# Side-chain replacements in a minibinder against a Eubacteriales N-acetyltransferase domain-containing protein

The binder covered a surface of this Eubacteriales protein built mainly from β-strands, with adjoining loops and part of a helix. There, tyrosines and aliphatic side chains lay among charged residues. The 72-residue minibinder approached it with its first strand, a helix and nearby loops.

Target sequence: MTLLGKEHKDAIFELCQRLIEENARMSFTDIENIEHLEKWFNDTNVLLYGKLNEAGQLIAMVKATRGVGNKAHSCYLAAATHPDYRKESQASSLTNEVLDDLKNRGVLIARTYIYSWNHASIKTIEKCGFTLSGRVVMHEYDEITGDYIDDLIYYKRLV

Starting binder: MVYRVELNGLDLIVYVDLERDPDGDEYYALEINYRTPSGEWRIRRYRPPRHLDSARDAVMFSVFDLFGDYVQ

Co-folded model of the target and the binder:
């Protein structure tokens, strides 16, 4: 697990572009220009975690955003795996390492959200011990499944 | 935009507008209608941080911040 910074900017953008190209319909598919990443690097509440292969390519990423003030005990996570590496256990391994680091930083609860069509991500996050706590009902129409999808809300207590 | 959210036993109706301050800077403004366990409707108005990437993130940040730890 690597804590990502400005030196990883090109690797992060390549991952985002690959997700956009495959129409992943998930987190990071709205990052259309590399200048957007400066918002993440400049935000003291944002931690970026990655798994890099031996060639320095980013194969999985977790973005953790901490709450502020009375909510600094909490964070929410957005995660993605590089399309070429999804058949590996990288997502759950990275997520568990991230949760351990966040716990050491004083985070007591992590939350995430996953579109209901994304069964693989649901299985991954449940394997990491997250619990379903809610949903955005009929969040949007999904042309691929031909139905309305929910945006599922999960949490995990770190203590 | 209008979202129906079920979270921690609450049923929320979330209205999201993208607004502009006098300086021209955009921000998300939320109005969240929810029903208490006693059956009474309540309204919370909330403005998430301005650096959020999307309406989806604005909704999720806001419901987590306001209702993520809700105890009846």
């Amino acid at each position: 697990m690597t804590l990502l910074g400005k030196e990883h900017k090109d690797a992060i953008f390549e991952l985002c572009q690959r997700l956009i190209e495959e129409n992943a319909r998930m987190s990071f598919t709205d990052i259309e220009n590399i200048e957007h990443l400066e918002k993440w690097f400049n935000d003291t509440n944002v931690l970026l975690y990655g798994k890099l292969n031996e060639a320095g390519q980013l194969i999985a990423m977790v973005k953790a955003t901490r709450g502020v003030g009375n909510k600094a005990h909490s964070c929410y996570l957005a995660a993605a795996t590089h399309p070429d590496y999804r058949k590996e256990s990288q997502a759950s391994s990275l997520t568990n390492e991230v949760l351990d680091d966040l716990k050491n930083r004083g985070v007591l609860i992590a939350r995430t959200y996953i579109y209901s069509w994304n069964h693989a991500s649901i299985k991954t996050i449940e394997k990491c011990g997250f619990t379903l706590s809610g949903r955005v009902v009929m969040h949007e129409y999904d042309e691929i499944t031909g139905d309305y999808i929910d945006d599922l809300i999960y949490y995990k207590r770190l203590v | 935009m209008v979202y129906r959210v079920e979270l921690n036993g609450l049923d929320l109706i979330v209205y999201v507008d993208l607004e502009r301050d006098p300086d021209g800077d955009e921000y998300y403004a939320l109005e969240i209608n929810y029903r208490t366990p006693s059956g009474e409707w309540r309204i919370r108005r909330y403005r998430p941080p301005r650096h959020l990437d999307s309406a989806r993130d604005a909704v999720m940040f806001s419901v987590f911040d306001l209702f993520g730890d809700y105890v009846q």

All structures were predicted, and every binding outcome was computed from them rather than measured. Each candidate was made from, and compared with, the best design so far, called the working design. Replacements always refer to the binder.

## R56E

R56E was predicted to destabilize the complex. The helix arginine had rested against target Y113 and Y115, hydrogen-bonded to Y115 and formed a salt bridge with target D151. The candidate had no reliable placement, plausibly because glutamate would bring a negative charge toward D151.

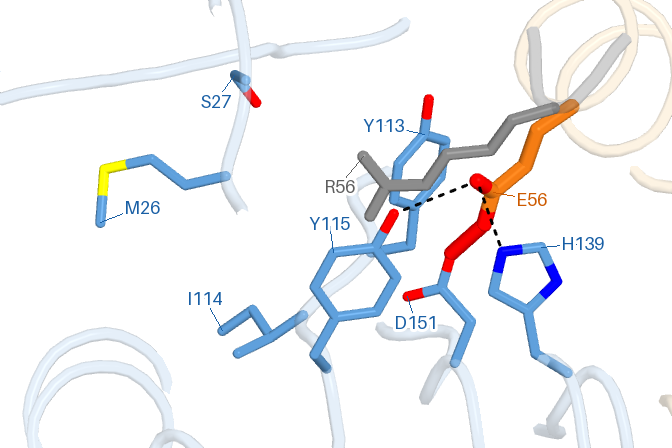
R56E near target Y113, Y115 and D151, with the old side chain gray, the new one orange and target residues blue. Only one of the repeated predictions is pictured each time, with dashes for its possible hydrogen bonds; the text goes by what most predictions agree on, which may be fewer bonds.

## R4E

R4E was predicted to be neutral and was not adopted. This strand position lost its side-chain contact with target V137 but kept the hydrogen bond between their backbones, which probably explains why it tolerated a charge reversal.

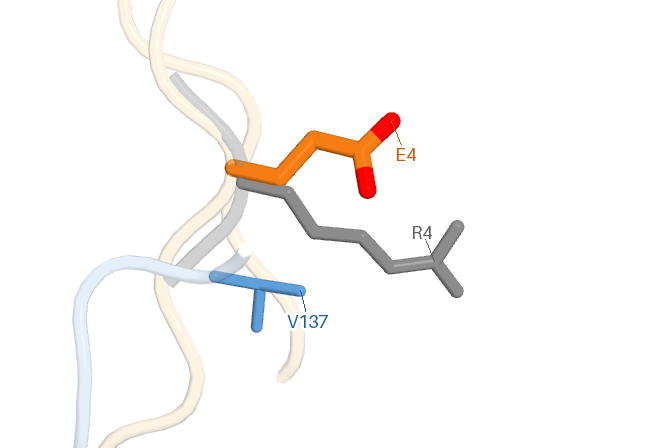
R4E beside target V137.

## L7M

With L7M, predicted binding was essentially unchanged, and the working design stood. The strand leucine had lain against target S133 and I153, whereas methionine only grazed S133 and G134. Elsewhere, binder H51 gained contact with target T65.

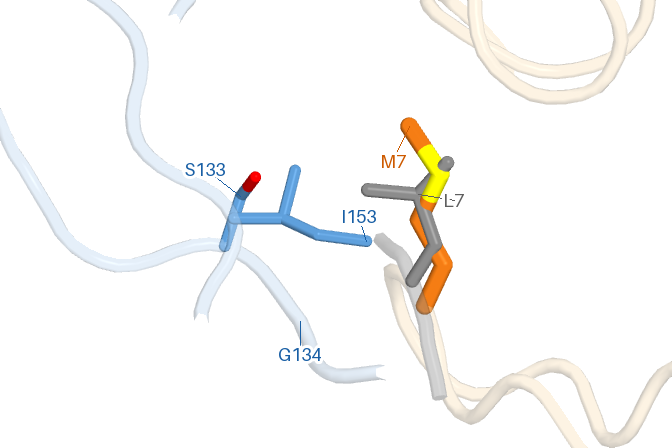
L7M with target S133, G134 and I153.

## D69E

D69E left the modelled interface about as good as before and was set aside. The helix aspartate had formed a hydrogen bond with target H73 and a salt bridge with target R111. The longer glutamate merely brushed H73, suggesting that those polar contacts contributed little.

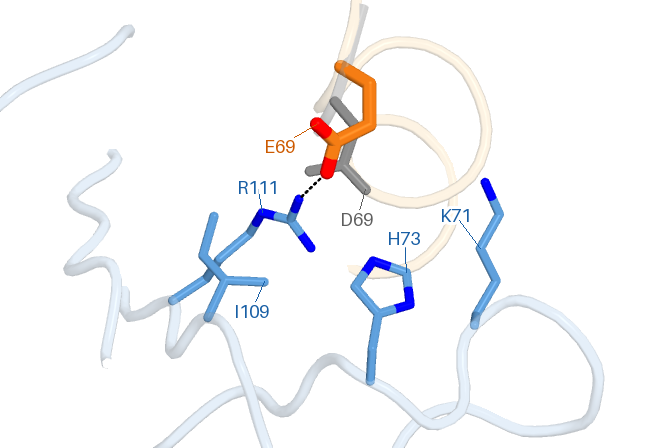
D69E near target H73 and R111.

## V5I and D57M

Together, V5I and D57M made binding less likely, by the model. On the binder's strand, V5 had touched target V136, and on its helix, D57 had hydrogen-bonded to target Y113. Methionine would forfeit that bond, but the candidate's position was uncertain and neither replacement could be singled out.

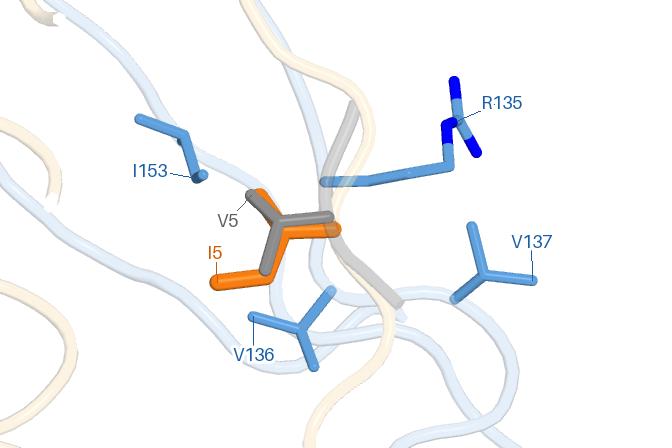
V5I near target V136 and V137.

## H51Q and R56K

The modelled interface deteriorated sharply with H51Q and R56K, and no dependable arrangement emerged. The loop histidine had contacted target D43. Lysine retained the charge at position 56 but lacked arginine's flat guanidinium group, which may suit target Y113, Y115 and D151 better. The histidine replacement could also have contributed.

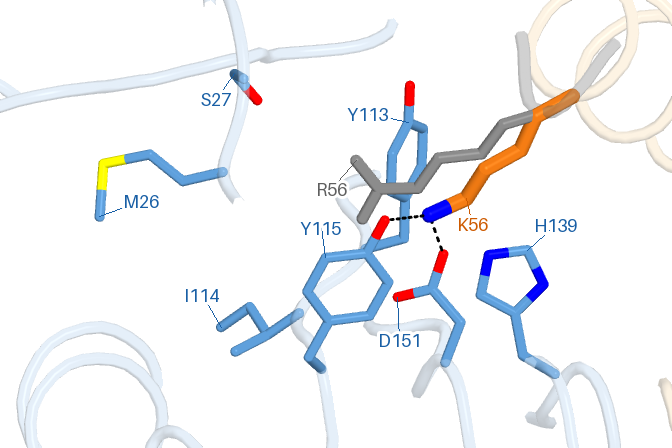
R56K among target Y113, Y115 and D151.

## E6Q

E6Q had no appreciable effect on predicted binding and was not kept. Like glutamate, glutamine lay against target R135 and V137, and the strand kept its backbone hydrogen bond to R135. The negative charge therefore appeared dispensable, despite the neighboring arginine.

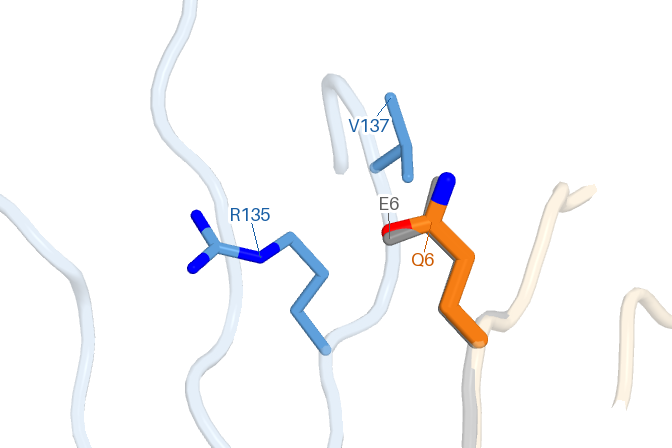
E6Q alongside target R135 and V137.

## L7F and F64H

The candidate carrying L7F and F64H was predicted to bind more weakly and could not be placed with confidence. Binder L7 had touched target S133 and I153, while helix residue F64 had nestled against target Y76, R111 and I153. Added bulk at position 7, added polarity at 64, or both may have disturbed this packing.

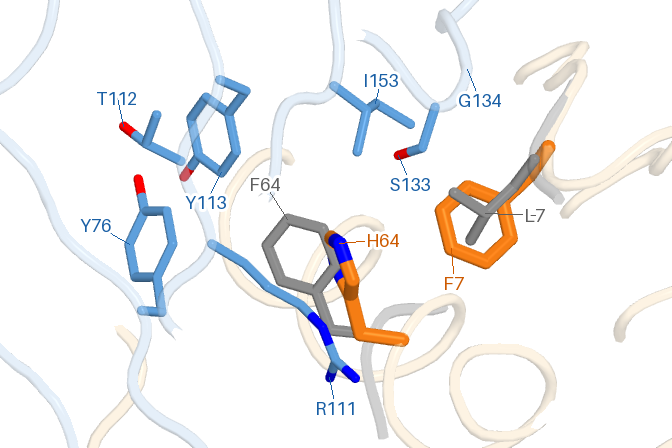
F64H and L7F with target Y76, R111, S133 and I153.

## D69S

The model rated D69S neutral, so the working design remained. The short, uncharged serine held no lasting contact with the target. As with D69E, giving up the bonds to target H73 and R111 carried no evident cost.

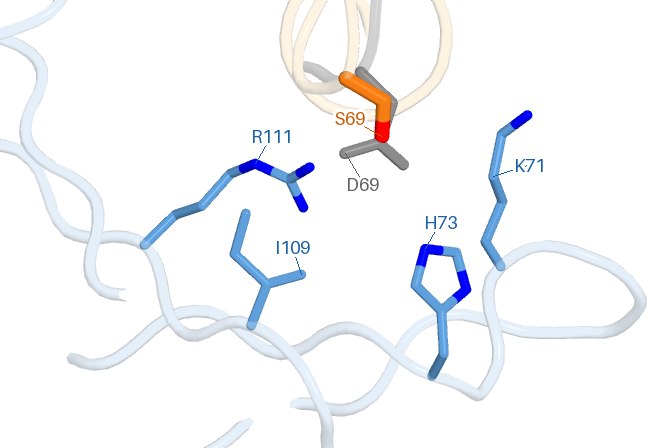
D69S near target H73 and R111.

## R4E and D65Q

R4E with D65Q was predicted to stabilize the complex, and this candidate became the working design. Binder E4 kept the backbone bond to target V137. In the helix, D65 had touched target K71 and bonded to it through its own backbone. Glutamine still touched K71 but hydrogen-bonded to the backbone of target V68 instead.

Because R4E alone had been neutral, D65Q was the likelier cause, perhaps through its longer reach and its amide, which can donate hydrogen bonds. Binder D53 and F61 also gained contacts with target I31 and T65, respectively, while binder L7 lost touch with target S133.

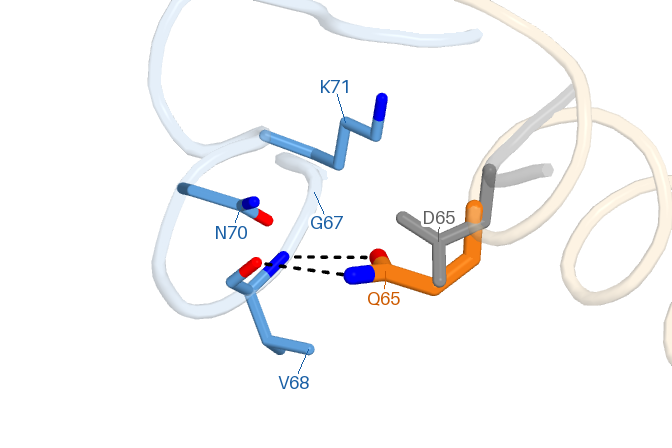
D65Q beside target V68 and K71.

## D57N

Predicted binding stayed about level with D57N, which was not retained. The similarly sized asparagine preserved the hydrogen bond to target Y113, suggesting that charge was unnecessary here. Binder H51 gained a hydrogen bond to target K63, while binder D53 lost its contacts with target I31 and W40.

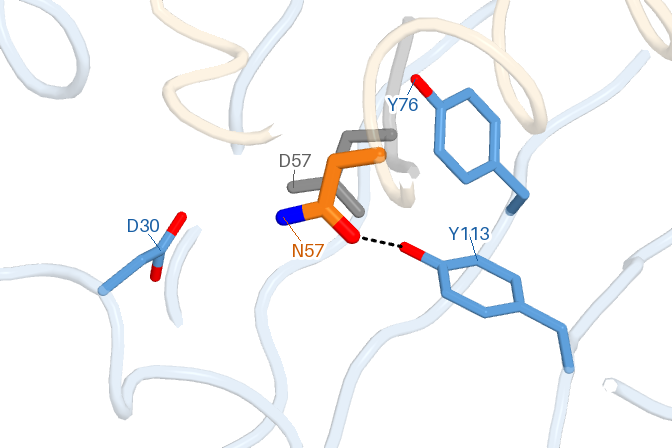
D57N near target Y76 and Y113.

## F64D

F64D was predicted to be strongly deleterious. In the working design, the phenyl ring lay against target Y76, R111, Y113 and I153. The model found no convincing complex with aspartate, probably because a small, charged side chain could neither fill this largely nonpolar patch nor be buried there cheaply.

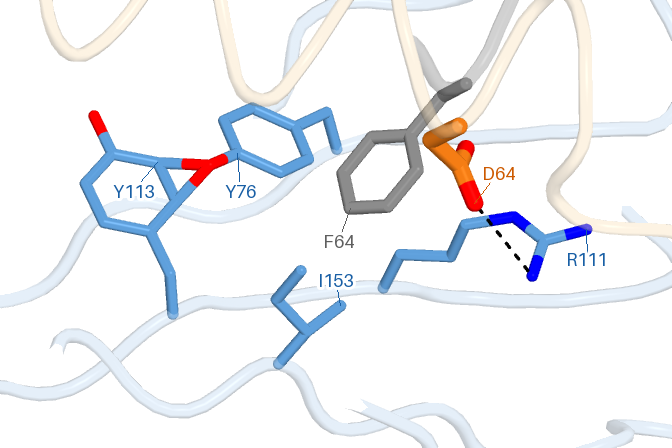
F64D among target Y76, R111, Y113 and I153.

## D57I

By the model, D57I made binding much less likely, leaving the binder's position unresolved. Unlike aspartate or asparagine, isoleucine could not hydrogen-bond to target Y113 through its side chain. Its branched, nonpolar shape may also have fitted poorly in the helix at this site.

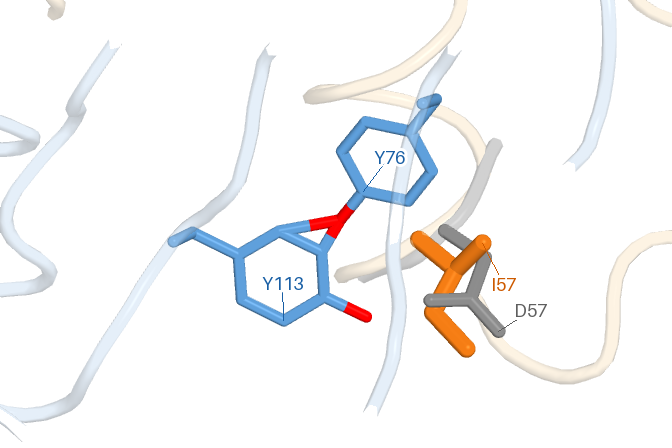
D57I near target Y76 and Y113.

## R56N and D57M

Combining R56N and D57M was predicted to destabilize the complex severely, and no trustworthy placement resulted. Binder R56 had bonded to target Y115, D151 and the backbone of Y113, and binder D57 to Y113. Asparagine lacked arginine's reach and charge, and methionine lacked aspartate's polarity, but their effects could not be separated.

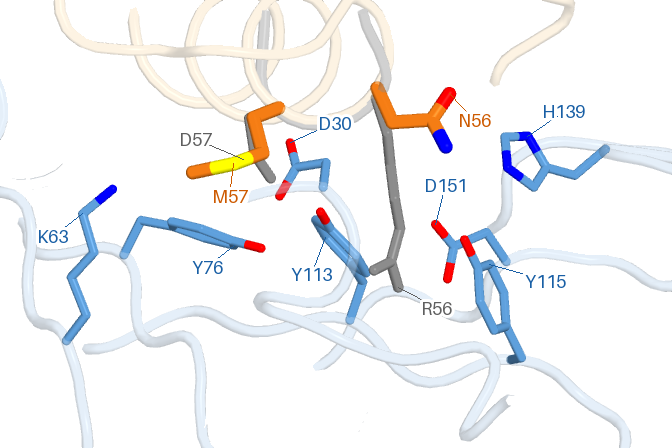
R56N and D57M with target Y113, Y115 and D151.

## L52S

The modelled interface improved with L52S, which entered the working design. The loop leucine had leaned on target Y76, whereas serine made no persistent target contact. Binder R50 gained a salt bridge with target D43 and contact with T65, although it also approached the like-charged target K63. Binder H51 lost its contacts with D43, and binder D57 its bond to target Y113. The smaller, polar residue may have let the loop settle differently.

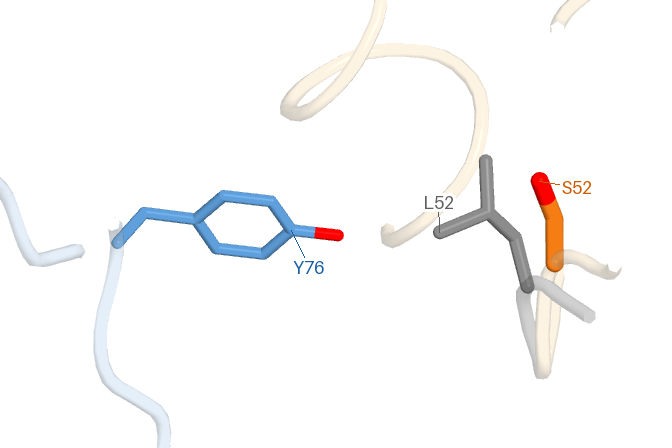
L52S beside target Y76.

## V63I

With V63I, the binder was predicted to bind much more tightly, and the replacement was kept. Neither side chain at this helix position contacted the target consistently, so direct contacts did not explain the gain. The extra carbon may have adjusted packing within the binder.

Elsewhere, binder D57 regained its bond to target Y113, Q65 settled against target V68, and the backbone of binder V71 bonded to target R111. On the binder's strand and adjoining loop, E6 lost its side-chain contact with target R135, L7 its contact with I153, and N8 its backbone bond to S133.

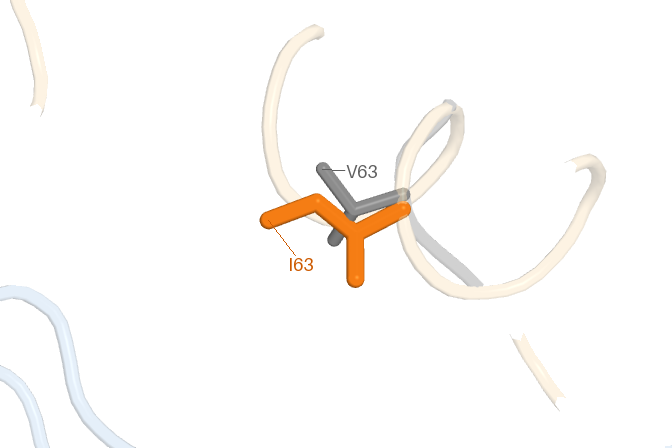
V63I, with no target residue close enough to be drawn.

## The final design and what the predictions favored

The best design carried R4E, L52S, V63I and D65Q. It was predicted to bind far more tightly than the starting binder, with a confidently modelled interface.

Final binder: MVYEVELNGLDLIVYVDLERDPDGDEYYALEINYRTPSGEWRIRRYRPPRHSDSARDAVMFSIFQLFGDYVQ

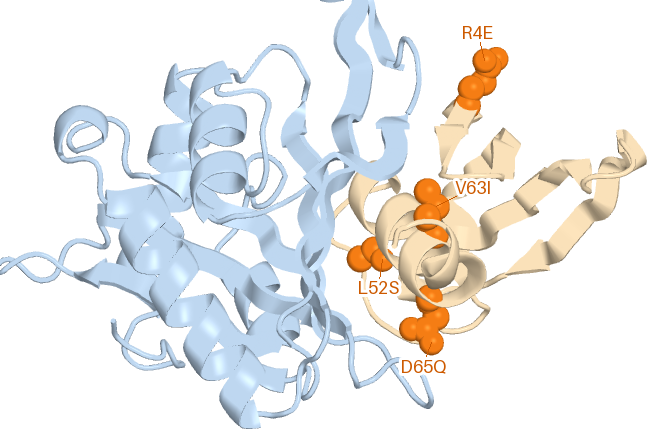
The final complex, with the target pale blue, the binder pale orange and side chains differing from the start as orange spheres.

The predictions favored a binder helix with arginine at 56, engaging target Y113, Y115 and D151, and phenylalanine at 64, covering target Y76, R111, Y113 and I153. Position 57 suited a small polar residue, aspartate or asparagine, facing Y113. Glutamine at 65, reaching target V68, was favored, as were serine at 52 and isoleucine at 63, both apparently acting indirectly. Binder M60, F61 and D53 also supported the modelled interface but were never varied.

The binder's strand paired with target R135 and V137 through its backbone, and positions 4 and 6 tolerated changes of charge, as did helix position 69. The replacements to avoid, by the model, were acidic residues at 56 or 64 and a branched nonpolar residue at 57.